# Antibody Fv variants against a (2Fe-2S)-binding protein

Target, a (2Fe-2S)-binding protein from Actinomycetota: MAASKVATLGELTDAVPHRVEVDGVPVCLVRFGDEVKAIHDTCSHQEWSLTDGGTVYGNEVECSLHGSAFDLDDGRPSSLPATRPIPTFAVEIDGDAVLLDVHAPTNDAPFPDH

Starting Fv, numbered sequentially along each chain: VH: EVQLQQSGPDLVKPGASVKISCKTSGYDFTDFTIHWVKQSHGKSLEWIGGIRTLYGSASYNQKFKDKATMTVDKSSSTGYMELRSLTSEDSAVYYCTRYGFSEDEAQYFAYWGQGTLVTVSS VL: DIQMTQTTSSLSASLGDRVTITCSASQGSVNTLNWYQQKPDGTVKLLIYYASNLASGVPSRFSGSGSGTDYSLTISNLEPEDIATYYCQQHLASKFTFGGGTKLEIK

Backbone model:
Amino acid sequence: MAASKVATLGELTDAVPHRVEVDGVPVCLVRFGDEVKAIHDTCSHQEWSLTDGGTVYGNEVECSLHGSAFDLDDGRPSSLPATRPIPTFAVEIDGDAVLLDVHAPTNDAPFPDH
Amino acid sequence: EVQLQQSGPDLVKPGASVKISCKTSGYDFTDFTIHWVKQSHGKSLEWIGGIRTLYGSASYNQKFKDKATMTVDKSSSTGYMELRSLTSEDSAVYYCTRYGFSEDEAQYFAYWGQGTLVTVSS
Amino acid sequence: DIQMTQTTSSLSASLGDRVTITCSASQGSVNTLNWYQQKPDGTVKLLIYYASNLASGVPSRFSGSGSGTDYSLTISNLEPEDIATYYCQQHLASKFTFGGGTKLEIK
């Protein structure tokens, strides 16, 4: 399957992490105007949900557990204690529909279930 | 030991601005976000915002987005918050805070500055 | 926005008492519920994070519980240094919200 609809733009508040689950994969969505960025919802440090209290700063989302921040474009951490990237996904907007394919990540970061 | 040392109390006129400092020590400044919190008149605490110290990107409580401006100076390991267009409603104690980090446990807002009293007098 | 309510604004208890302070959220998705102690001199200290985890250096007489919308902080054996105001706090959707506080006085 290619990209599927996972949300609508109207469901997303600018710069607020929003959790969706697509084919068993938890995804953190962040809206910036007419753009949406997507990363895996699991912090690489201790596998904490980024949408569970996470905070957006510029183009980063900060985990509420230890304050590790991740870049929304490449998934790389920019603050301690995380040192490993998390998966990122390309997002397509079609009208109000937010589309992505969790089976086609845009980086090579490992998925956390291992 | 992690320490957050704030600038001293300030007495300011309505309509003016004040800039509060938060000098940090005991850790690498760029590894952690600095947060700012307001406490009016011995009342509850209100989150103003937080600032990423590596890049200077800030997130503001919408209530304060037209009132406060946060900045950082990496060379001095110091965060700043400027409050503008002061009114009597801005008279409060202002705190800077940081996430706790230990080898095993997170401690959200574990480190607090001593507070800075701002008094806006007519 | 989530509202955090501490319905008891002040509370008096005797040394050695078991004291429970409550906090309610307007929405049931709050998982990042923390408790803070503010001493009379203004010093603020984290006590409990994520509803039930004891922060570093906090005495074991403090404990937290709850989930969904209803949370509590318990002091099992009240001591003189526990004179303080206690705040719950959550953050969700890039917003941090504190309860109104509960002032604890010792008889």

All structures and effects on binding are computed predictions, not measurements.

## Variant 1

The heavy-chain substitutions are R52E, S57G and F101Y. R52 forms a salt bridge with target E60 and hydrogen bonds with target S78. R52 and S57 rest against target Y57, and F101 against target H66 and P81.

The predicted outcome for target engagement is a loss, so the starting design remains the baseline. No reliable pose emerges, but glutamate at position 52 would plausibly repel target E60.

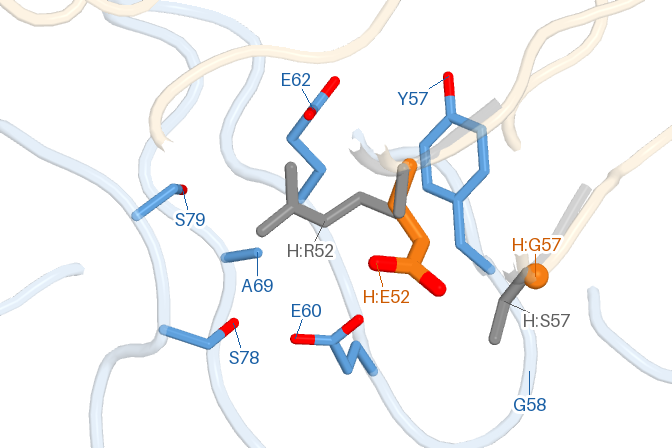
Heavy-chain R52E and S57G overlaid on the baseline pose near target Y57, E60 and S78, with old side chains gray, new ones orange and target residues blue. Only one of the repeated predictions is pictured each time, with dashes for its possible hydrogen bonds; the description keeps to bonds found in a majority of the models.

## Variant 2

This variant combines heavy-chain F32L, I51V, R52L and S57G. F32 has no stable target contact and I51 only grazes target Y57, while R52 and S57 engage as above.

Scoring suggests poorer binding, and the pose is uncertain. Leucine cannot replace the salt bridge to target E60, which may contribute.

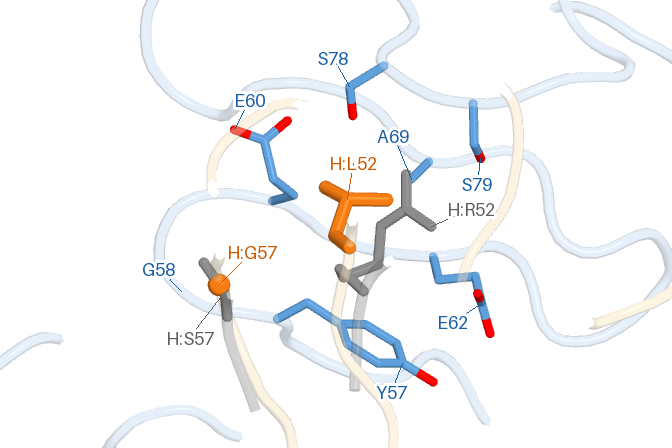
Heavy-chain R52L and S57G beside target Y57, E60 and S78.

## Variant 3

Light-chain Y50G removes a CDR-L2 ring that lies against target W48 and L65.

With this substitution, the complex is predicted to form more readily, and the variant becomes the baseline. Glycine makes no stable contact, but light-chain S29 and N31 gain hydrogen bonds to target D52, and N31 meets target W48. Removing the ring may let CDR-L1 approach.

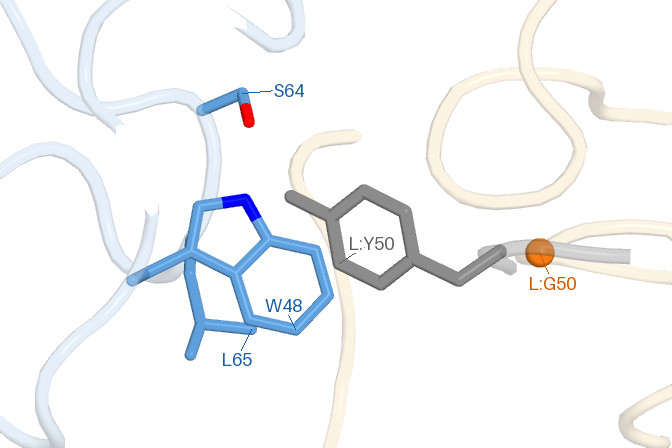
Light-chain Y50G beside target W48 and L65.

## Variant 4

Heavy-chain E105I replaces a CDR-H3 glutamate whose backbone hydrogen-bonds to target H66.

The modelled interaction suffers. Isoleucine only brushes target L65 and H66, and light-chain N31 loses its bond to target D52. The loop probably shifts, giving up hydrogen bonds without compensating packing.

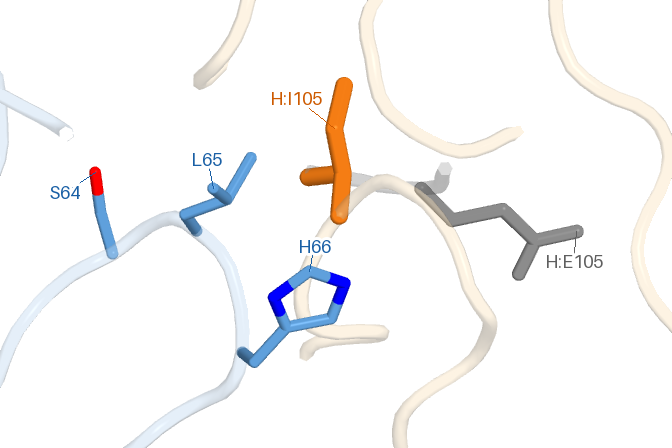
Heavy-chain E105I beside target L65 and H66.

## Variant 5

Heavy-chain I51P, A58I and Y99H accompany light-chain S29I. I51 and A58 graze target Y57, Y99 hydrogen-bonds to target E62 and contacts target G67, and S29 bonds to target D52.

Carrying these, the binder is predicted to interact far more weakly than the baseline, with no dependable pose. Lost hydrogen bonds and a proline-distorted CDR-H2 are both possible causes.

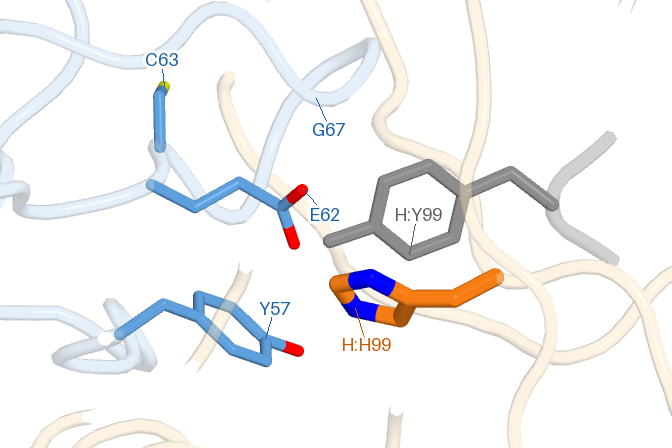
Heavy-chain Y99H overlaid on the baseline pose near target E62 and G67.

## Variant 6

Heavy-chain S102G and D104R alter CDR-H3. The S102 backbone hydrogen-bonds to target H66, whereas D104 has no persistent partner.

The computed outcome for engagement is a loss. Both new residues merely skim target H66, and the backbone bond disappears, perhaps because glycine loosens the loop.

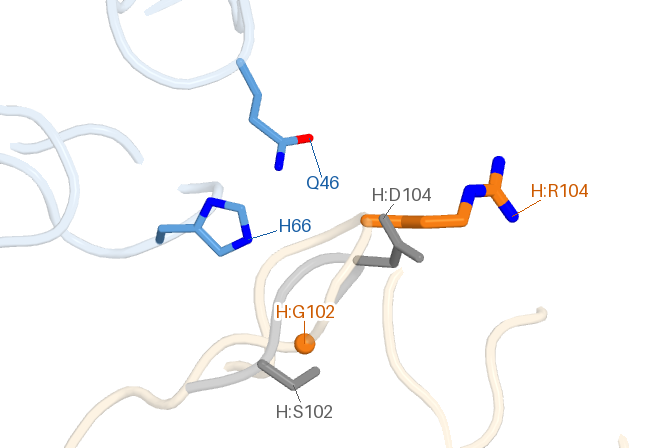
Heavy-chain S102G and D104R near target Q46 and H66.

## Variant 7

Heavy-chain A58T and E105I join light-chain S94N. A58 grazes target Y57 and G58, and the E105 backbone bonds to target H66. S94, in CDR-L3, contacts target T55 and hydrogen-bonds to the backbone of target A15 and V56.

Scoring suggests better binding, and all three are carried forward. N94 keeps those contacts and adds packing against target V16 and P17. T58 pairs backbone to backbone with target G58, as does heavy-chain A106 with target L65, which I105 now packs against. Heavy-chain H35 also gains a bond to target Y57. Since E105I alone is unfavorable, the gain appears to require at least one of its companions.

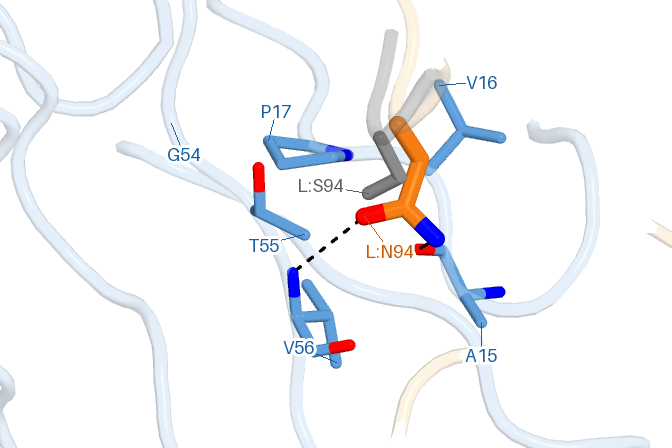
Light-chain S94N beside target A15, V16, P17 and V56.

## Variant 8

Heavy-chain D104L and I105P accompany light-chain N31Y. D104 skims target L65 and H66, I105 rests on target L65, and N31 contacts target W48 and bonds to target D52.

The complex is expected to form about as readily, and the baseline stands. P105 packs against target W48 and L65, but Y31 disengages and several hydrogen bonds vanish. Gains and losses may cancel.

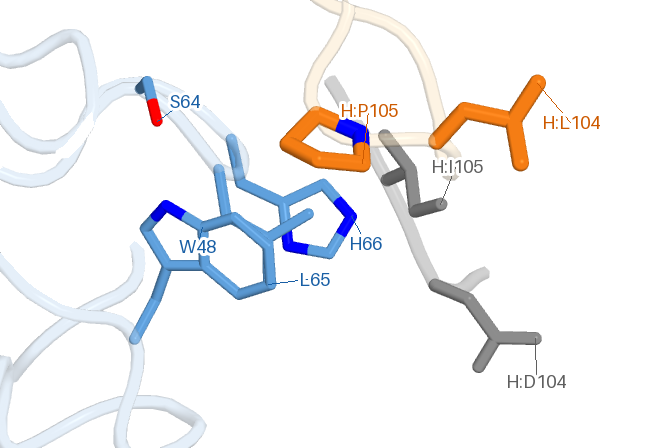
Heavy-chain I105P and D104L near target W48, L65 and H66.

## Variant 9

The heavy-chain substitutions are T58I and E103F. T58 shares a backbone hydrogen bond with target G58, and E103 scarcely reaches target H66.

The predicted interaction is essentially unaffected, and neither is kept. I58 preserves the bond, which needs no side-chain hydroxyl, and F103 remains peripheral.

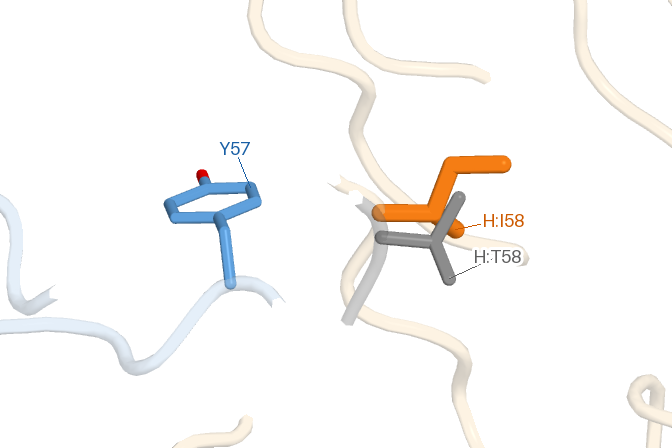
Heavy-chain T58I beside target Y57.

## Variant 10

Heavy-chain T58S, S102N and A106L join light-chain N94D. T58 and A106 bond to the target backbone at G58 and L65 respectively, and N94 does so at A15 and V56. S102 grazes target H66.

With these substitutions, the computed interaction is far weaker than the baseline's, and the pose is unresolved. Aspartate lacks asparagine's side-chain hydrogen-bond donor, and leucine may crowd a close backbone contact, though neither effect is isolated.

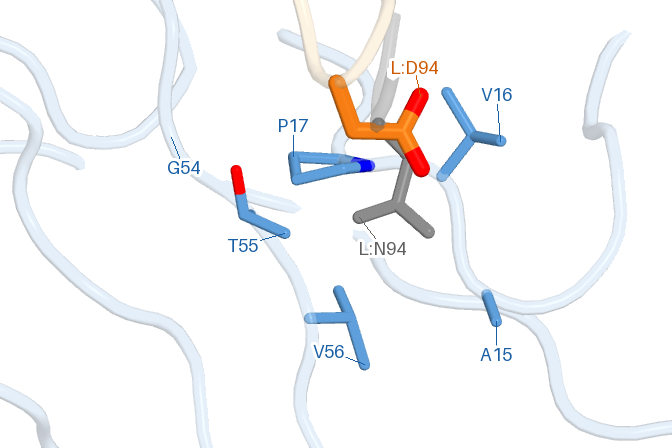
Light-chain N94D beside target A15, V16 and V56.

## Variant 11

Heavy-chain Y55R and S59N alter CDR-H2. Y55 only brushes target S78, while S59 contacts target Y57 and bonds to the backbone of target V56.

The predicted outcome is improved engagement, making this the baseline. R55 lies against target E60 and forms a salt bridge with target D71. N59 keeps serine's contacts and adds packing on target V56, and light-chain F96 meets target T55. A second arginine plausibly suits this acidic patch, although either substitution could contribute.

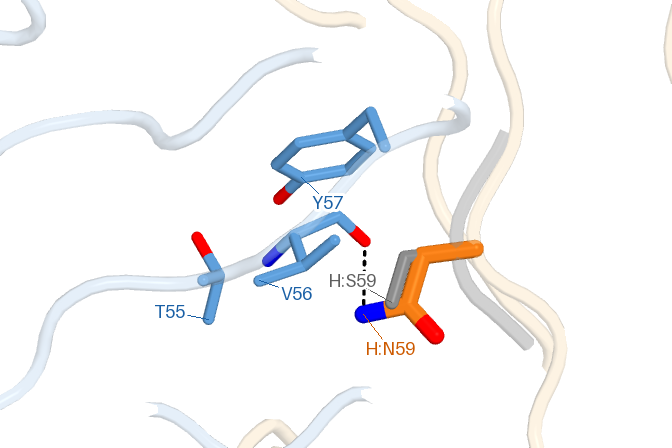
Heavy-chain S59N beside target T55, V56 and Y57.

## Variant 12

Heavy-chain Y108F is paired with light-chain F96L. Y108 hydrogen-bonds to target E62 and contacts target S64, and F96 rests on target T55.

Scoring suggests much poorer binding. Neither replacement holds a contact, although heavy-chain Q107 takes over target E62 and S64. Removing a hydroxyl and a ring may rearrange the two CDR3 loops.

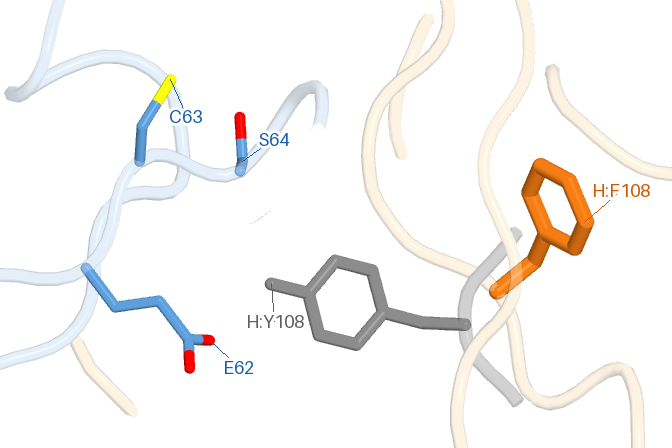
Heavy-chain Y108F beside target E62 and S64.

## Variant 13

Heavy-chain T33A, S57G and D104Y accompany light-chain T32Y. T33 and S57 contact target Y57 and hydrogen-bond to target E62 and E60 respectively. D104 skims target L65 and H66, and T32, in CDR-L1, skims target D52 and G53.

The complex is predicted to form more readily, and all four enter the baseline. Y32 packs against target D52, G53 and S64 and hydrogen-bonds to D52 and S64, while light-chain H91 gains a bond to target T55. A33 and G57 lose their hydrogen bonds and Y104 stays peripheral. The contacts suggest a role for the longer reach of Y32, but it is not tested alone.

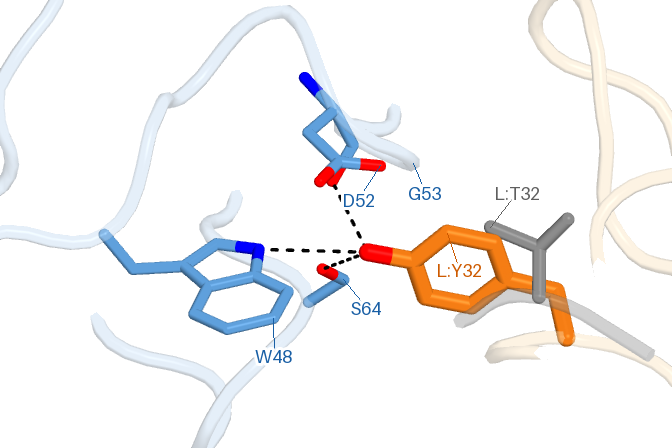
Light-chain T32Y beside target D52, G53 and S64.

## Variant 14

The heavy-chain substitutions are R55K, T58N, N59R and S102E. R55 pairs with target D71, T58 bonds to target G58, N59 contacts target Y57, and S102 grazes target H66.

The modelled interaction suffers greatly. K55 retains the salt bridge and R59 packs against target T55 and Y57, but N58 loses the backbone bond and light-chain H91 releases target G53. These changes only partly explain so large a loss.

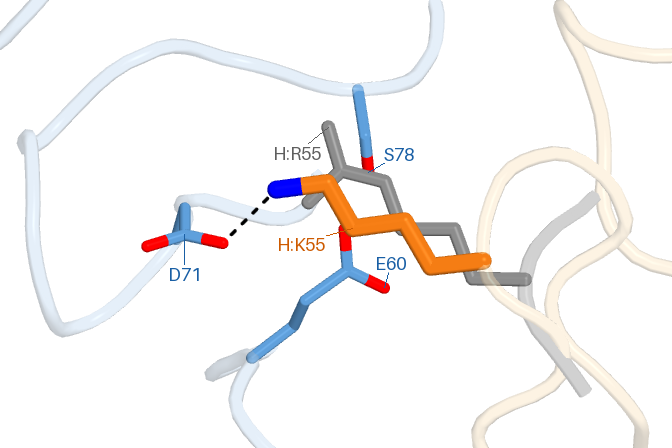
Heavy-chain R55K near target E60, D71 and S78.

## Variant 15

Heavy-chain I51P, G57A and S102D join light-chain Y32R. I51 and G57 lightly touch target Y57, S102 skims target H66, and Y32 engages target D52, G53 and S64.

Carrying these, the binder is expected to interact far more weakly than the baseline, and it cannot be placed reliably. Losing the tyrosine contacts or straining CDR-H2 with proline could be responsible.

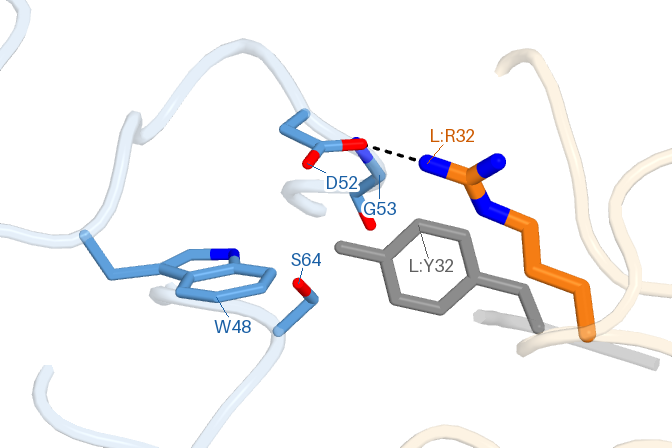
Light-chain Y32R beside target D52, G53 and S64.

## Variant 16

Heavy-chain G50A, Y99F and F101G accompany light-chain Y32P. G50 grazes target Y57, Y99 now only brushes target E62, F101 lies against target H66, and Y32 links target D52 and S64.

The predicted outcome for engagement is a large loss. A50 packs against target Y57, but heavy-chain H35 releases it, and G101 and P32 both disengage. Removing two contacting rings probably outweighs any added packing.

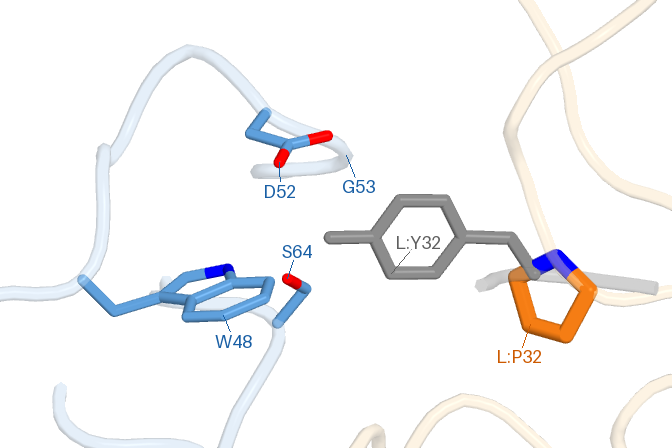
Light-chain Y32P near target D52, G53 and S64.

## Variant 17

The heavy-chain substitutions are R52H, N59G and S102A. R52 forms salt bridges with target E60 and E62, bonds to target S79, and contacts target Y57 and A69. N59 rests on target Y57, and S102 grazes target H66.

Scoring suggests far poorer binding. H52 keeps only the contact with target Y57, while G59 and A102 hardly reach the target. Shorter and mostly neutral, histidine seems unable to span the two glutamates.

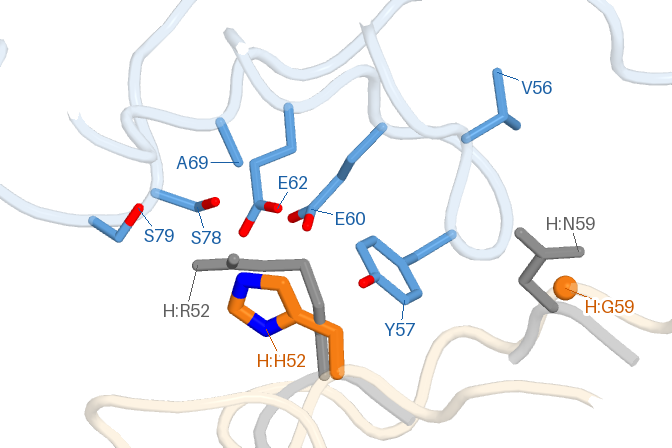
Heavy-chain R52H and N59G near target Y57, E60 and E62.

## Final design and target preferences

Variant 13 is the best overall and is predicted to bind far better than the starting Fv. It carries heavy-chain T33A, Y55R, S57G, A58T, S59N, D104Y and E105I, with light-chain T32Y, Y50G and S94N.

Final sequence: VH: EVQLQQSGPDLVKPGASVKISCKTSGYDFTDFAIHWVKQSHGKSLEWIGGIRTLRGGTNYNQKFKDKATMTVDKSSSTGYMELRSLTSEDSAVYYCTRYGFSEYIAQYFAYWGQGTLVTVSS VL: DIQMTQTTSSLSASLGDRVTITCSASQGSVNYLNWYQQKPDGTVKLLIYGASNLASGVPSRFSGSGSGTDYSLTISNLEPEDIATYYCQQHLANKFTFGGGTKLEIK

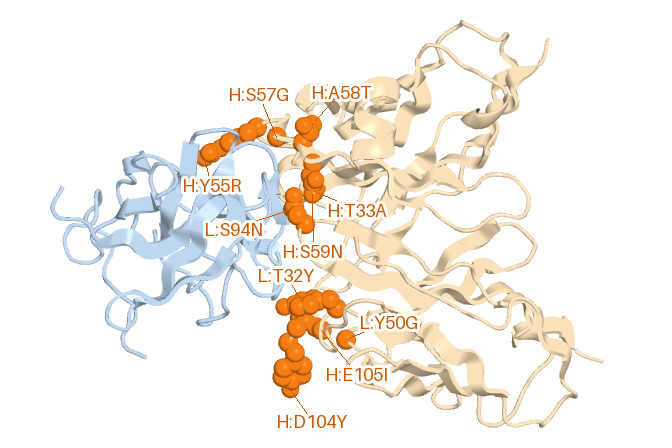
The final complex, with the target pale blue, the binder pale orange and substituted side chains as orange spheres.

On the heavy chain, the predictions favor long, positive side chains facing the acidic patch: R52 for target E60 and E62, and R55 for target D71. Heavy-chain A33, H35 and N59 surround target Y57. CDR-H3 supplies nonpolar packing, with F101 on target H66 and I105 on target W48 and L65. Heavy-chain positions 58 and 106 contribute backbone hydrogen bonds, the former accepting threonine or isoleucine.

On the light chain, they favor tyrosine at 32 for target D52, G53 and S64, asparagine at 94 for the backbone of target A15 and V56, H91 and F96 beside target T55, and glycine over tyrosine at 50.

They disfavor replacing heavy-chain R52 or light-chain Y32, placing proline at heavy-chain 51 or aspartate at light-chain 94, and trimming heavy-chain F101 and Y108 or light-chain F96. These cautions all come from combined substitutions, so each individual cost remains an inference.